Client: My target is thioredoxin from Candidatus Tremblaya phenacola: MSNYNITHLNDECFDKKIKELKGLGLVVFWAEWCGSCKLMFSVLNELIKELNIKVSIAKVNIDENNITAVKYEIRSIPTLLLFHDGKLIDNKIGALSKEQLKELITKGLNSN

My starting design is a 75-residue minibinder: SPSLVVTILRQAEEDKNPENRRAARRLLRRARKHEGDPELIRLAVKLYKARIAQAPDEKISAIYAEIFDAIDELD

In silico complex, binder last:
Amino acid sequence: MSNYNITHLNDECFDKKIKELKGLGLVVFWAEWCGSCKLMFSVLNELIKELNIKVSIAKVNIDENNITAVKYEIRSIPTLLLFHDGKLIDNKIGALSKEQLKELITKGLNSN
Amino acid sequence: SPSLVVTILRQAEEDKNPENRRAARRLLRRARKHEGDPELIRLAVKLYKARIAQAPDEKISAIYAEIFDAIDELD
Repeated sequence: MSNYNITHLNDECFDKKIKELKGLGLVVFWAEWCGSCKLMFSVLNELIKELNIKVSIAKVNIDENNITAVKYEIRSIPTLLLFHDGKLIDNKIGALSKEQLKELITKGLNSN
Repeated sequence: SPSLVVTILRQAEEDKNPENRRAARRLLRRARKHEGDPELIRLAVKLYKARIAQAPDEKISAIYAEIFDAIDELD
């Protein structure tokens, strides 16, 4: 059974989890005060179920994880980082629509 | 690799407000000797959070004043 939960990453585990990542991973930088971030997570959960694809989704709370946020030069939220096999391959700033999220994930999967 | 304090202040040098840019540059010159100080780290993080939340310039300026006060005590 597939796990659709979005994983929380923190300053202690981020580097290890990214290094161990196989395939496509999407990391969303967010905060509790960011309403558009929360809406986007709902859309992400729906999209993953609809596409029935394997993609690792994680989120990093920038208020609690300042080291990671500063390291990746996160200057606004939401910001999405797309990794493939541990390598950063794309970055998107701002809330994405369902169609934009689908395009980002699909393109990432096809770039093998 | 640069400390958290140095990294935050270098990012702050890119602020659109010229007064904030000047404050970041002045602090960066003085902060390197104290970059491990816990209070300076806390204040730099406070600045980072305020900037990413797009806090008003007067709030950003007040945080800079706190940082200058902390550095004055350390020197």

How does it sit?

Consultant: All structures and binding effects here come from computation, not experiment. On the binder's first helix, L4, T7 and I8 gather around target V70, and Q11 hydrogen-bonds to that residue's backbone. On its third helix, V45 rests on target N66, while Y48 covers A69 and V70 and hydrogen-bonds to the backbone of I74. Binder K49 lies against target D63 and bonds to its backbone, binder I52 meets I62, I74, R75 and S76, and binder A53 touches W33.

Client: I can only fund edits that improve binding. Does A53L qualify?

Consultant: It doesn't; predicted binding falls sharply. Alanine puts just a methyl group against target W33, and with leucine there is no reliable docked structure. The spot probably lacks room for a larger side chain.

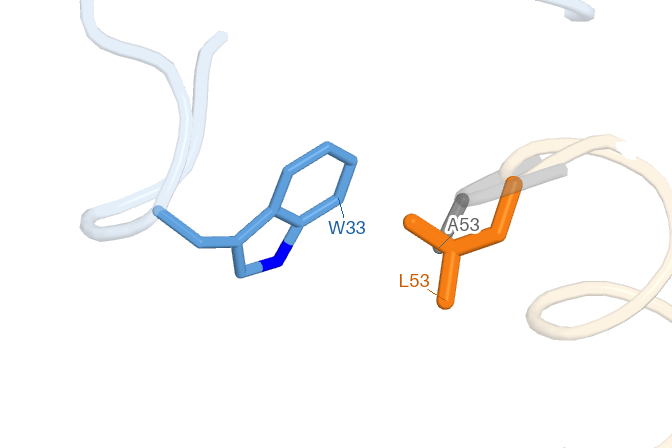
A53L beside target W33, with the old side chain in gray, the new one in orange and target residues in blue. Throughout, dashed lines are the polar contacts of just the one model drawn; the discussion ignores those that don't recur across predictions.

Client: Evaluate L4M with L43V against the parent, meaning the best design so far.

Consultant: This candidate is predicted to outperform it by far, and becomes the parent. L4 touched only target V70, whereas the longer, flexible methionine also reaches N66 and I67. Binder Q11 trades its hydrogen bond for contact with target R75, and binder I52 gains W33 but leaves I74 and S76. Position 43 has no lasting target contact either way, so M4 is the likelier cause, though the pair isn't separated.

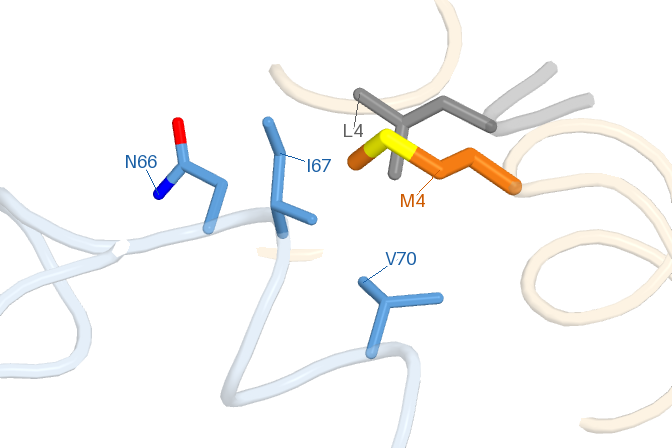
L4M with target N66, I67 and V70.

Client: Would I8E with A53Q give the target a stronger partner?

Consultant: No, a much weaker one is predicted, with no dependable placement. Glutamate brings charge to where I8 met the hydrophobic target V70, and glutamine adds bulk beside target W33. Either could be responsible.

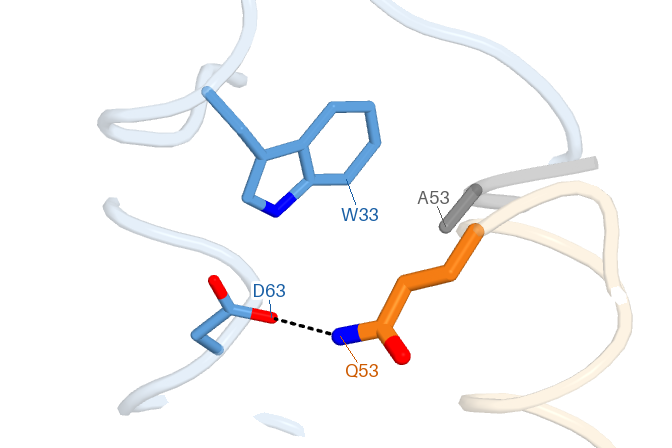
A53Q with target W33 and D63.

Client: Does K49Y earn a place in the budget?

Consultant: It doesn't; computed binding drops steeply. Lysine lies along target D63 and bonds to its backbone. With tyrosine, the binder finds no convincing position, perhaps because a rigid, neutral ring can't replace a flexible, positive chain beside that acid.

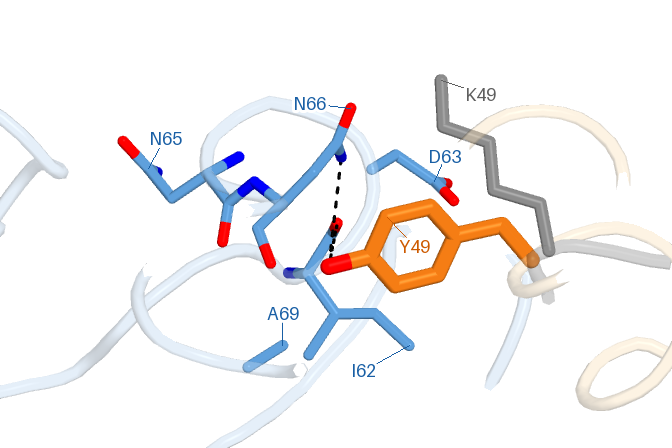
K49Y with target I62, D63, N65, N66 and A69.

Client: How does V45I with I52K compare with the parent?

Consultant: It is expected to underperform badly, and its docking is uncertain. V45 rested on target N66, and I52 on W33, I62 and R75. Lysine would put a positive charge among hydrophobic groups and near an arginine. I suspect that more than the extra carbon at 45, but can't isolate it.

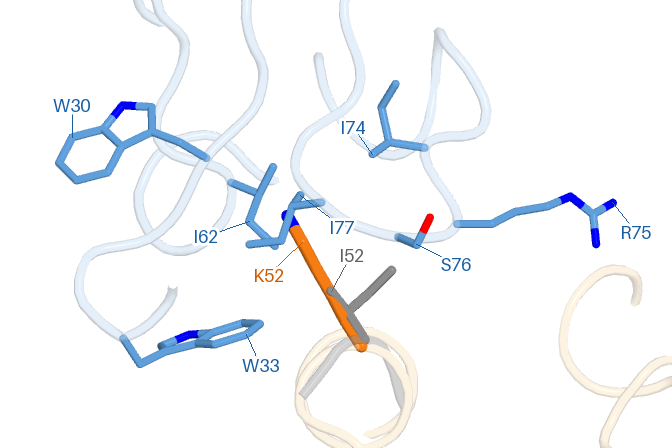
I52K overlaid on the parent's pose, with target W30, W33, I62, I74, R75, S76 and I77.

Client: Does M4D with Q11D make a stronger partner?

Consultant: No, a far weaker one in the prediction, with no trustworthy complex. M4 covered target N66, I67 and V70, which a short, charged aspartate is poorly suited to do. Q11 leaned on target R75, where an acid looks reasonable, but the two effects can't be told apart here.

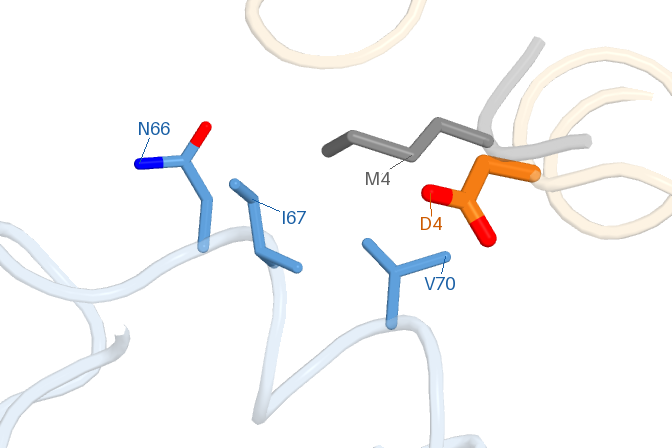
M4D with target N66, I67 and V70.

Client: Is V45Y with A53I worth funding?

Consultant: It isn't; modelled binding goes down a long way. Y45 keeps valine's contact with target N66, adds V70 and hydrogen-bonds to the backbone of I62. I53 still touches target W33, but binder I52 loses it, and binder K49 swaps its packing and backbone bond at D63 for a salt bridge. The added bulk may displace its neighbors from better positions.

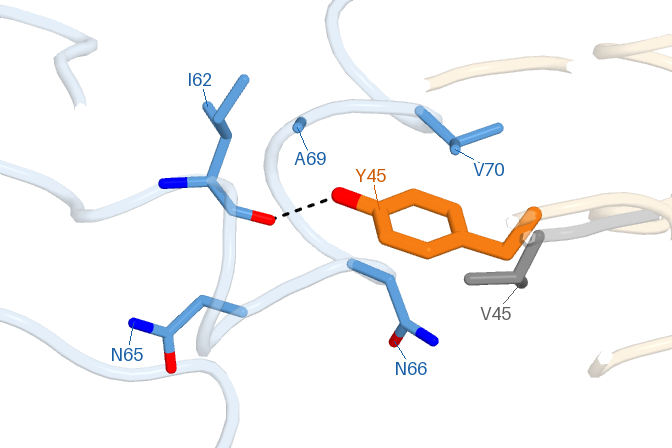
V45Y with target I62, N65, N66, A69 and V70.

Client: Assess I8T with A53F against the parent.

Consultant: It is predicted to fall far short, without a credible binding arrangement. Threonine offers target V70 less hydrophobic surface than I8 did, and phenylalanine sets a large ring where alanine met target W33. Crowding would fit the A53L result, though either edit may contribute.

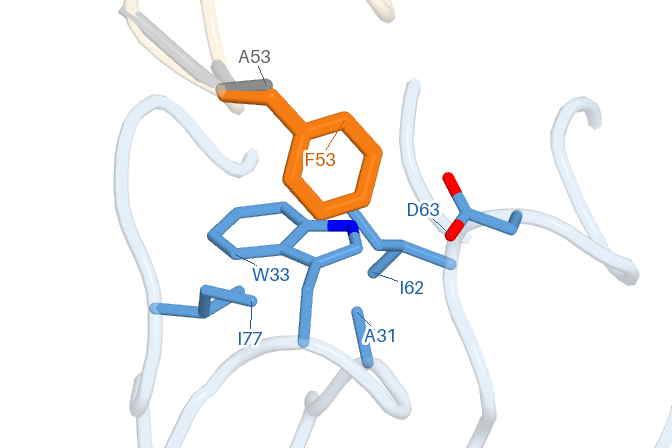
A53F overlaid on the parent's pose, with target A31, W33, I62, D63 and I77.

Client: Could Y48W with Y64V give the target a stronger partner?

Consultant: Yes, a stronger one is predicted, and both edits carry forward in the new parent. Tryptophan keeps tyrosine's contacts with target A69 and V70 and its hydrogen bond to the I74 backbone, then adds I62 and N66. Binder I52 also picks up I74 and I77. The broader ring plausibly fills this surface better. Position 64 stays off the interface, but an indirect effect remains possible.

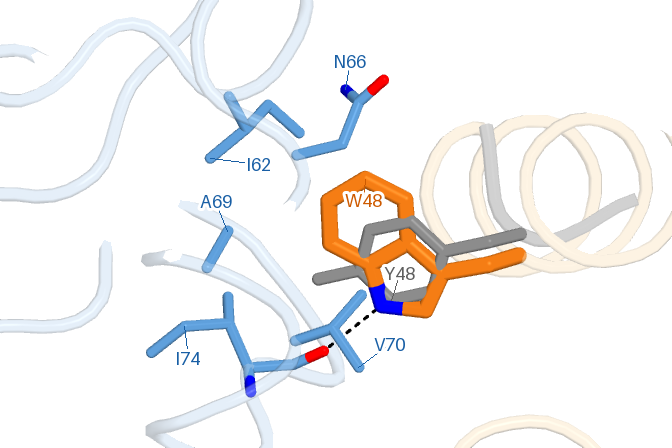
Y48W with target I62, N66, A69, V70 and I74.

Client: Does Q11Y with K49H qualify for the budget?

Consultant: It doesn't; predicted binding is much lower. Y11 adds target E73 to glutamine's contact with R75. H49 still touches target D63, but its backbone hydrogen bond goes to I62 instead. These contacts don't explain the drop, although losing lysine's charge might.

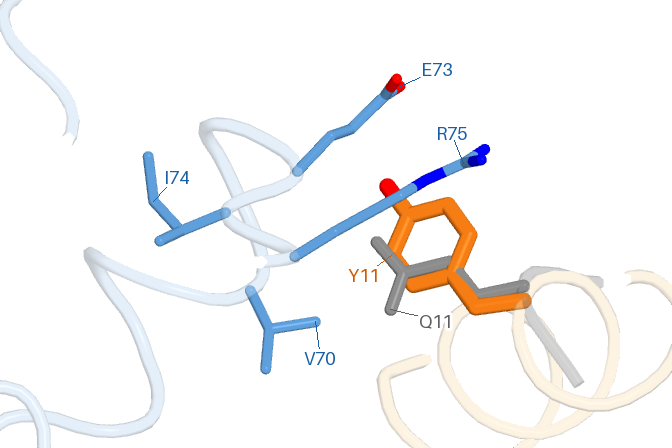
Q11Y with target V70, E73, I74 and R75.

Client: Weigh W48L with K49S against the parent.

Consultant: It should underperform heavily, by the prediction, and no clear bound position emerges. Leucine lacks the breadth of W48, which spans target I62, N66, A69 and V70, and its side chain can't hydrogen-bond to I74. Serine has neither lysine's reach nor its charge beside target D63. Both losses could matter.

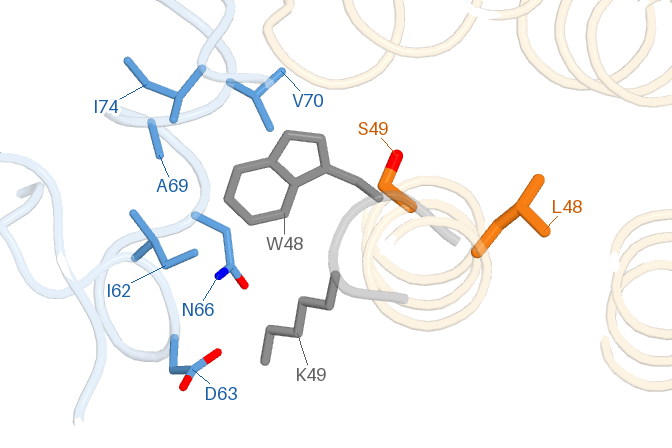
W48L and K49S overlaid on the parent's pose, with target I62, D63, N66, A69, V70 and I74.

Client: Is K49A with A53H a stronger partner?

Consultant: No, it is computed to be much weaker. H53 keeps alanine's contact with target W33 and adds hydrogen bonds to W33 and D63, but A49 loses lysine's hold on D63. Binder M4 leaves N66, and binder I52 gives up W33 and I77 while gaining S76. The new bonds apparently don't repay the lost packing and charge.

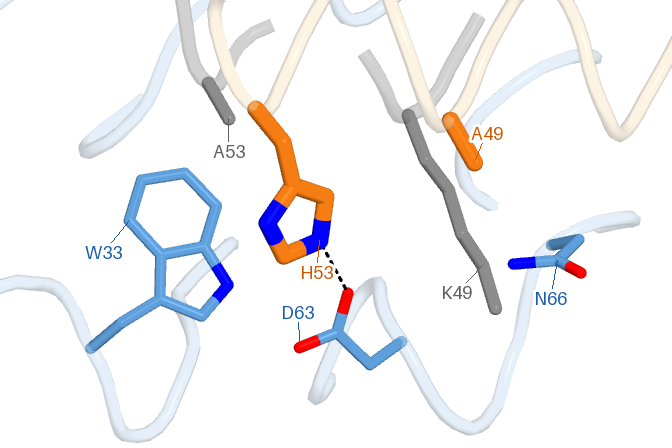
A53H and K49A with target W33, D63 and N66.

Client: Would Q11M justify the spending?

Consultant: It would; predicted binding goes up, and this candidate becomes the parent. Glutamine rested on target R75. Methionine lies against both E73 and R75, with a backbone hydrogen bond to R75. Charged residues have hydrocarbon stems, and a flexible, nonpolar chain may fit well along them.

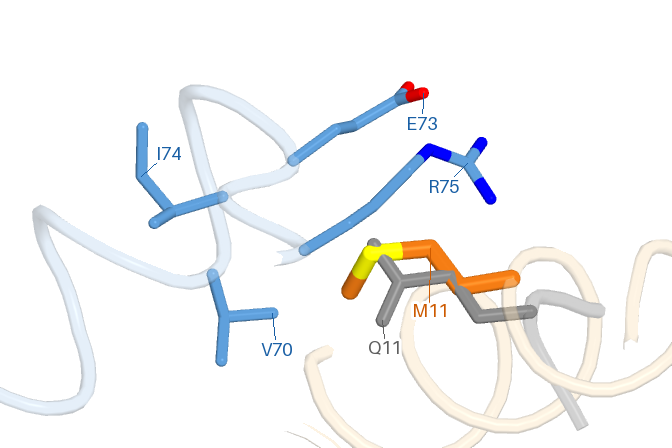
Q11M with target V70, E73, I74 and R75.

Client: How does V45N with I52M measure up to the parent?

Consultant: It is expected to do far worse. N45 hydrogen-bonds to target N66 where valine packed against it. M52 keeps isoleucine's contacts with target W33, I62, I74, R75 and S76 but misses I77, and binder A53 comes off W33. Compact, branched side chains may seat this helix better, though neither edit can be blamed alone.

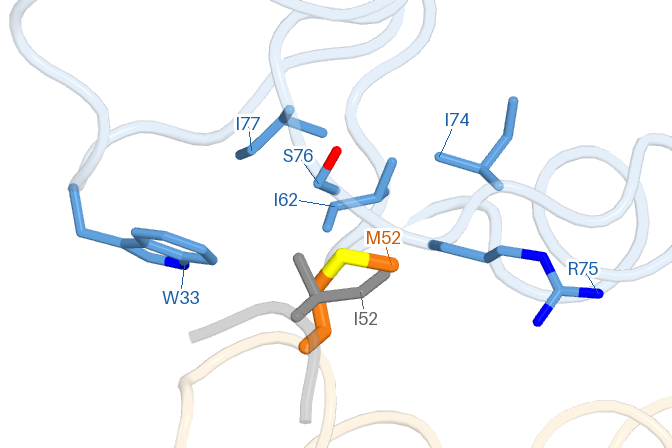
I52M with target W33, I62, I74, R75, S76 and I77.

Client: Does K49A by itself offer a stronger partner?

Consultant: No, the predicted partner is far weaker and can't be placed reliably. In this parent, K49 only grazes target D63 and N66, so direct contacts don't account for the loss. Its charge may attract D63 even without a close contact.

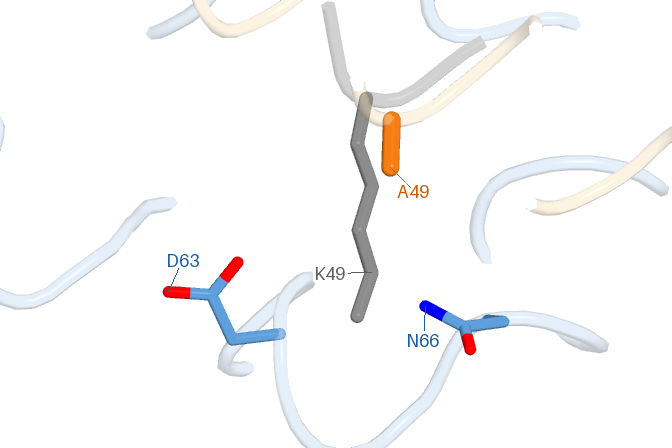
K49A with target D63 and N66.

Client: Does M11D make the budget?

Consultant: It doesn't; computed binding goes down. Aspartate forms a salt bridge with target R75 and still rests against it, but loses methionine's E73 contact and the backbone hydrogen bond. Binder K49 gains contact with D63, while binder E14 loses its own salt bridge to R75. The new acid seems merely to replace an existing charge pair, at the cost of packing.

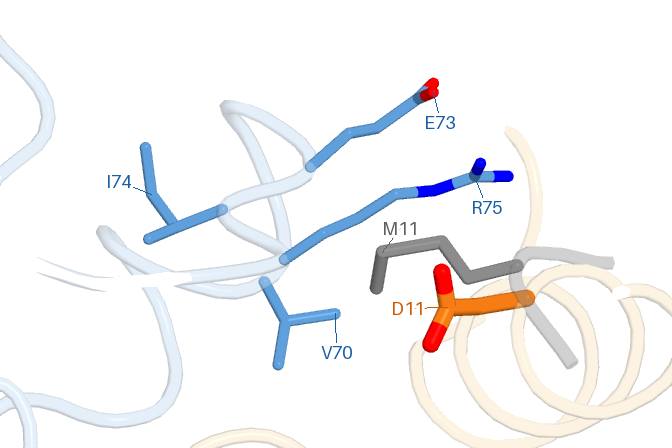
M11D with target V70, E73, I74 and R75.

Client: Evaluate K49V against the parent.

Consultant: It is predicted to underperform severely, with no well-defined complex. Lysine's contact with target D63 and N66 is again only faint. Since tyrosine, alanine and valine each fare badly on their own, size alone is an unlikely explanation; none has lysine's combination of reach and charge.

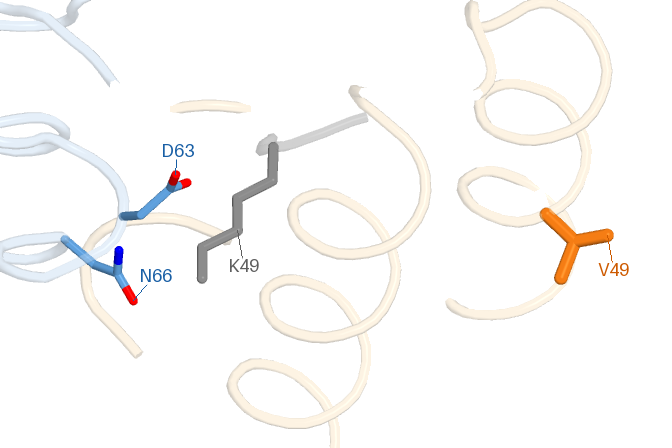
K49V overlaid on the parent's pose, with target D63 and N66.

Client: Which design comes out best overall?

Consultant: The candidate carrying L4M, Q11M, L43V, Y48W and Y64V, which has a confidently modelled interface and is predicted to bind far better than the start: SPSMVVTILRMAEEDKNPENRRAARRLLRRARKHEGDPELIRVAVKLWKARIAQAPDEKISAIVAEIFDAIDELD

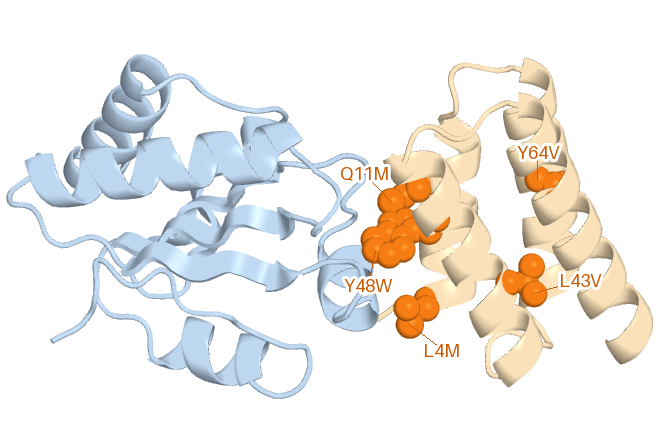
The final complex, with the target in pale blue, the binder in pale orange and side chains that differ from the start as orange spheres.

Client: So what does this target want from a binder?

Consultant: The predictions favor mostly nonpolar coverage from two helices. On the first, that means M4 across target N66, I67 and V70, with T7 and I8 also on V70. M11 lies along target E73 and R75, leaving binder E14 to supply the salt bridge.

On the third helix, they favor compact V45 on target N66, and a broad, hydrogen-bonding ring like W48 between I62, V70 and the I74 backbone. Branched I52 belongs among target W33, I62 and I74 to I77. Keep lysine at 49, near target D63, however light its contact looks, and keep alanine at 53 beside W33.

They argue against bulk at 53, replacing K49, and aspartate at 11. Charges at 4, 8 or 52 and changes at 45 also look unfavorable, though that evidence comes only from paired edits. Be wary of buying a new hydrogen bond or salt bridge with existing packing.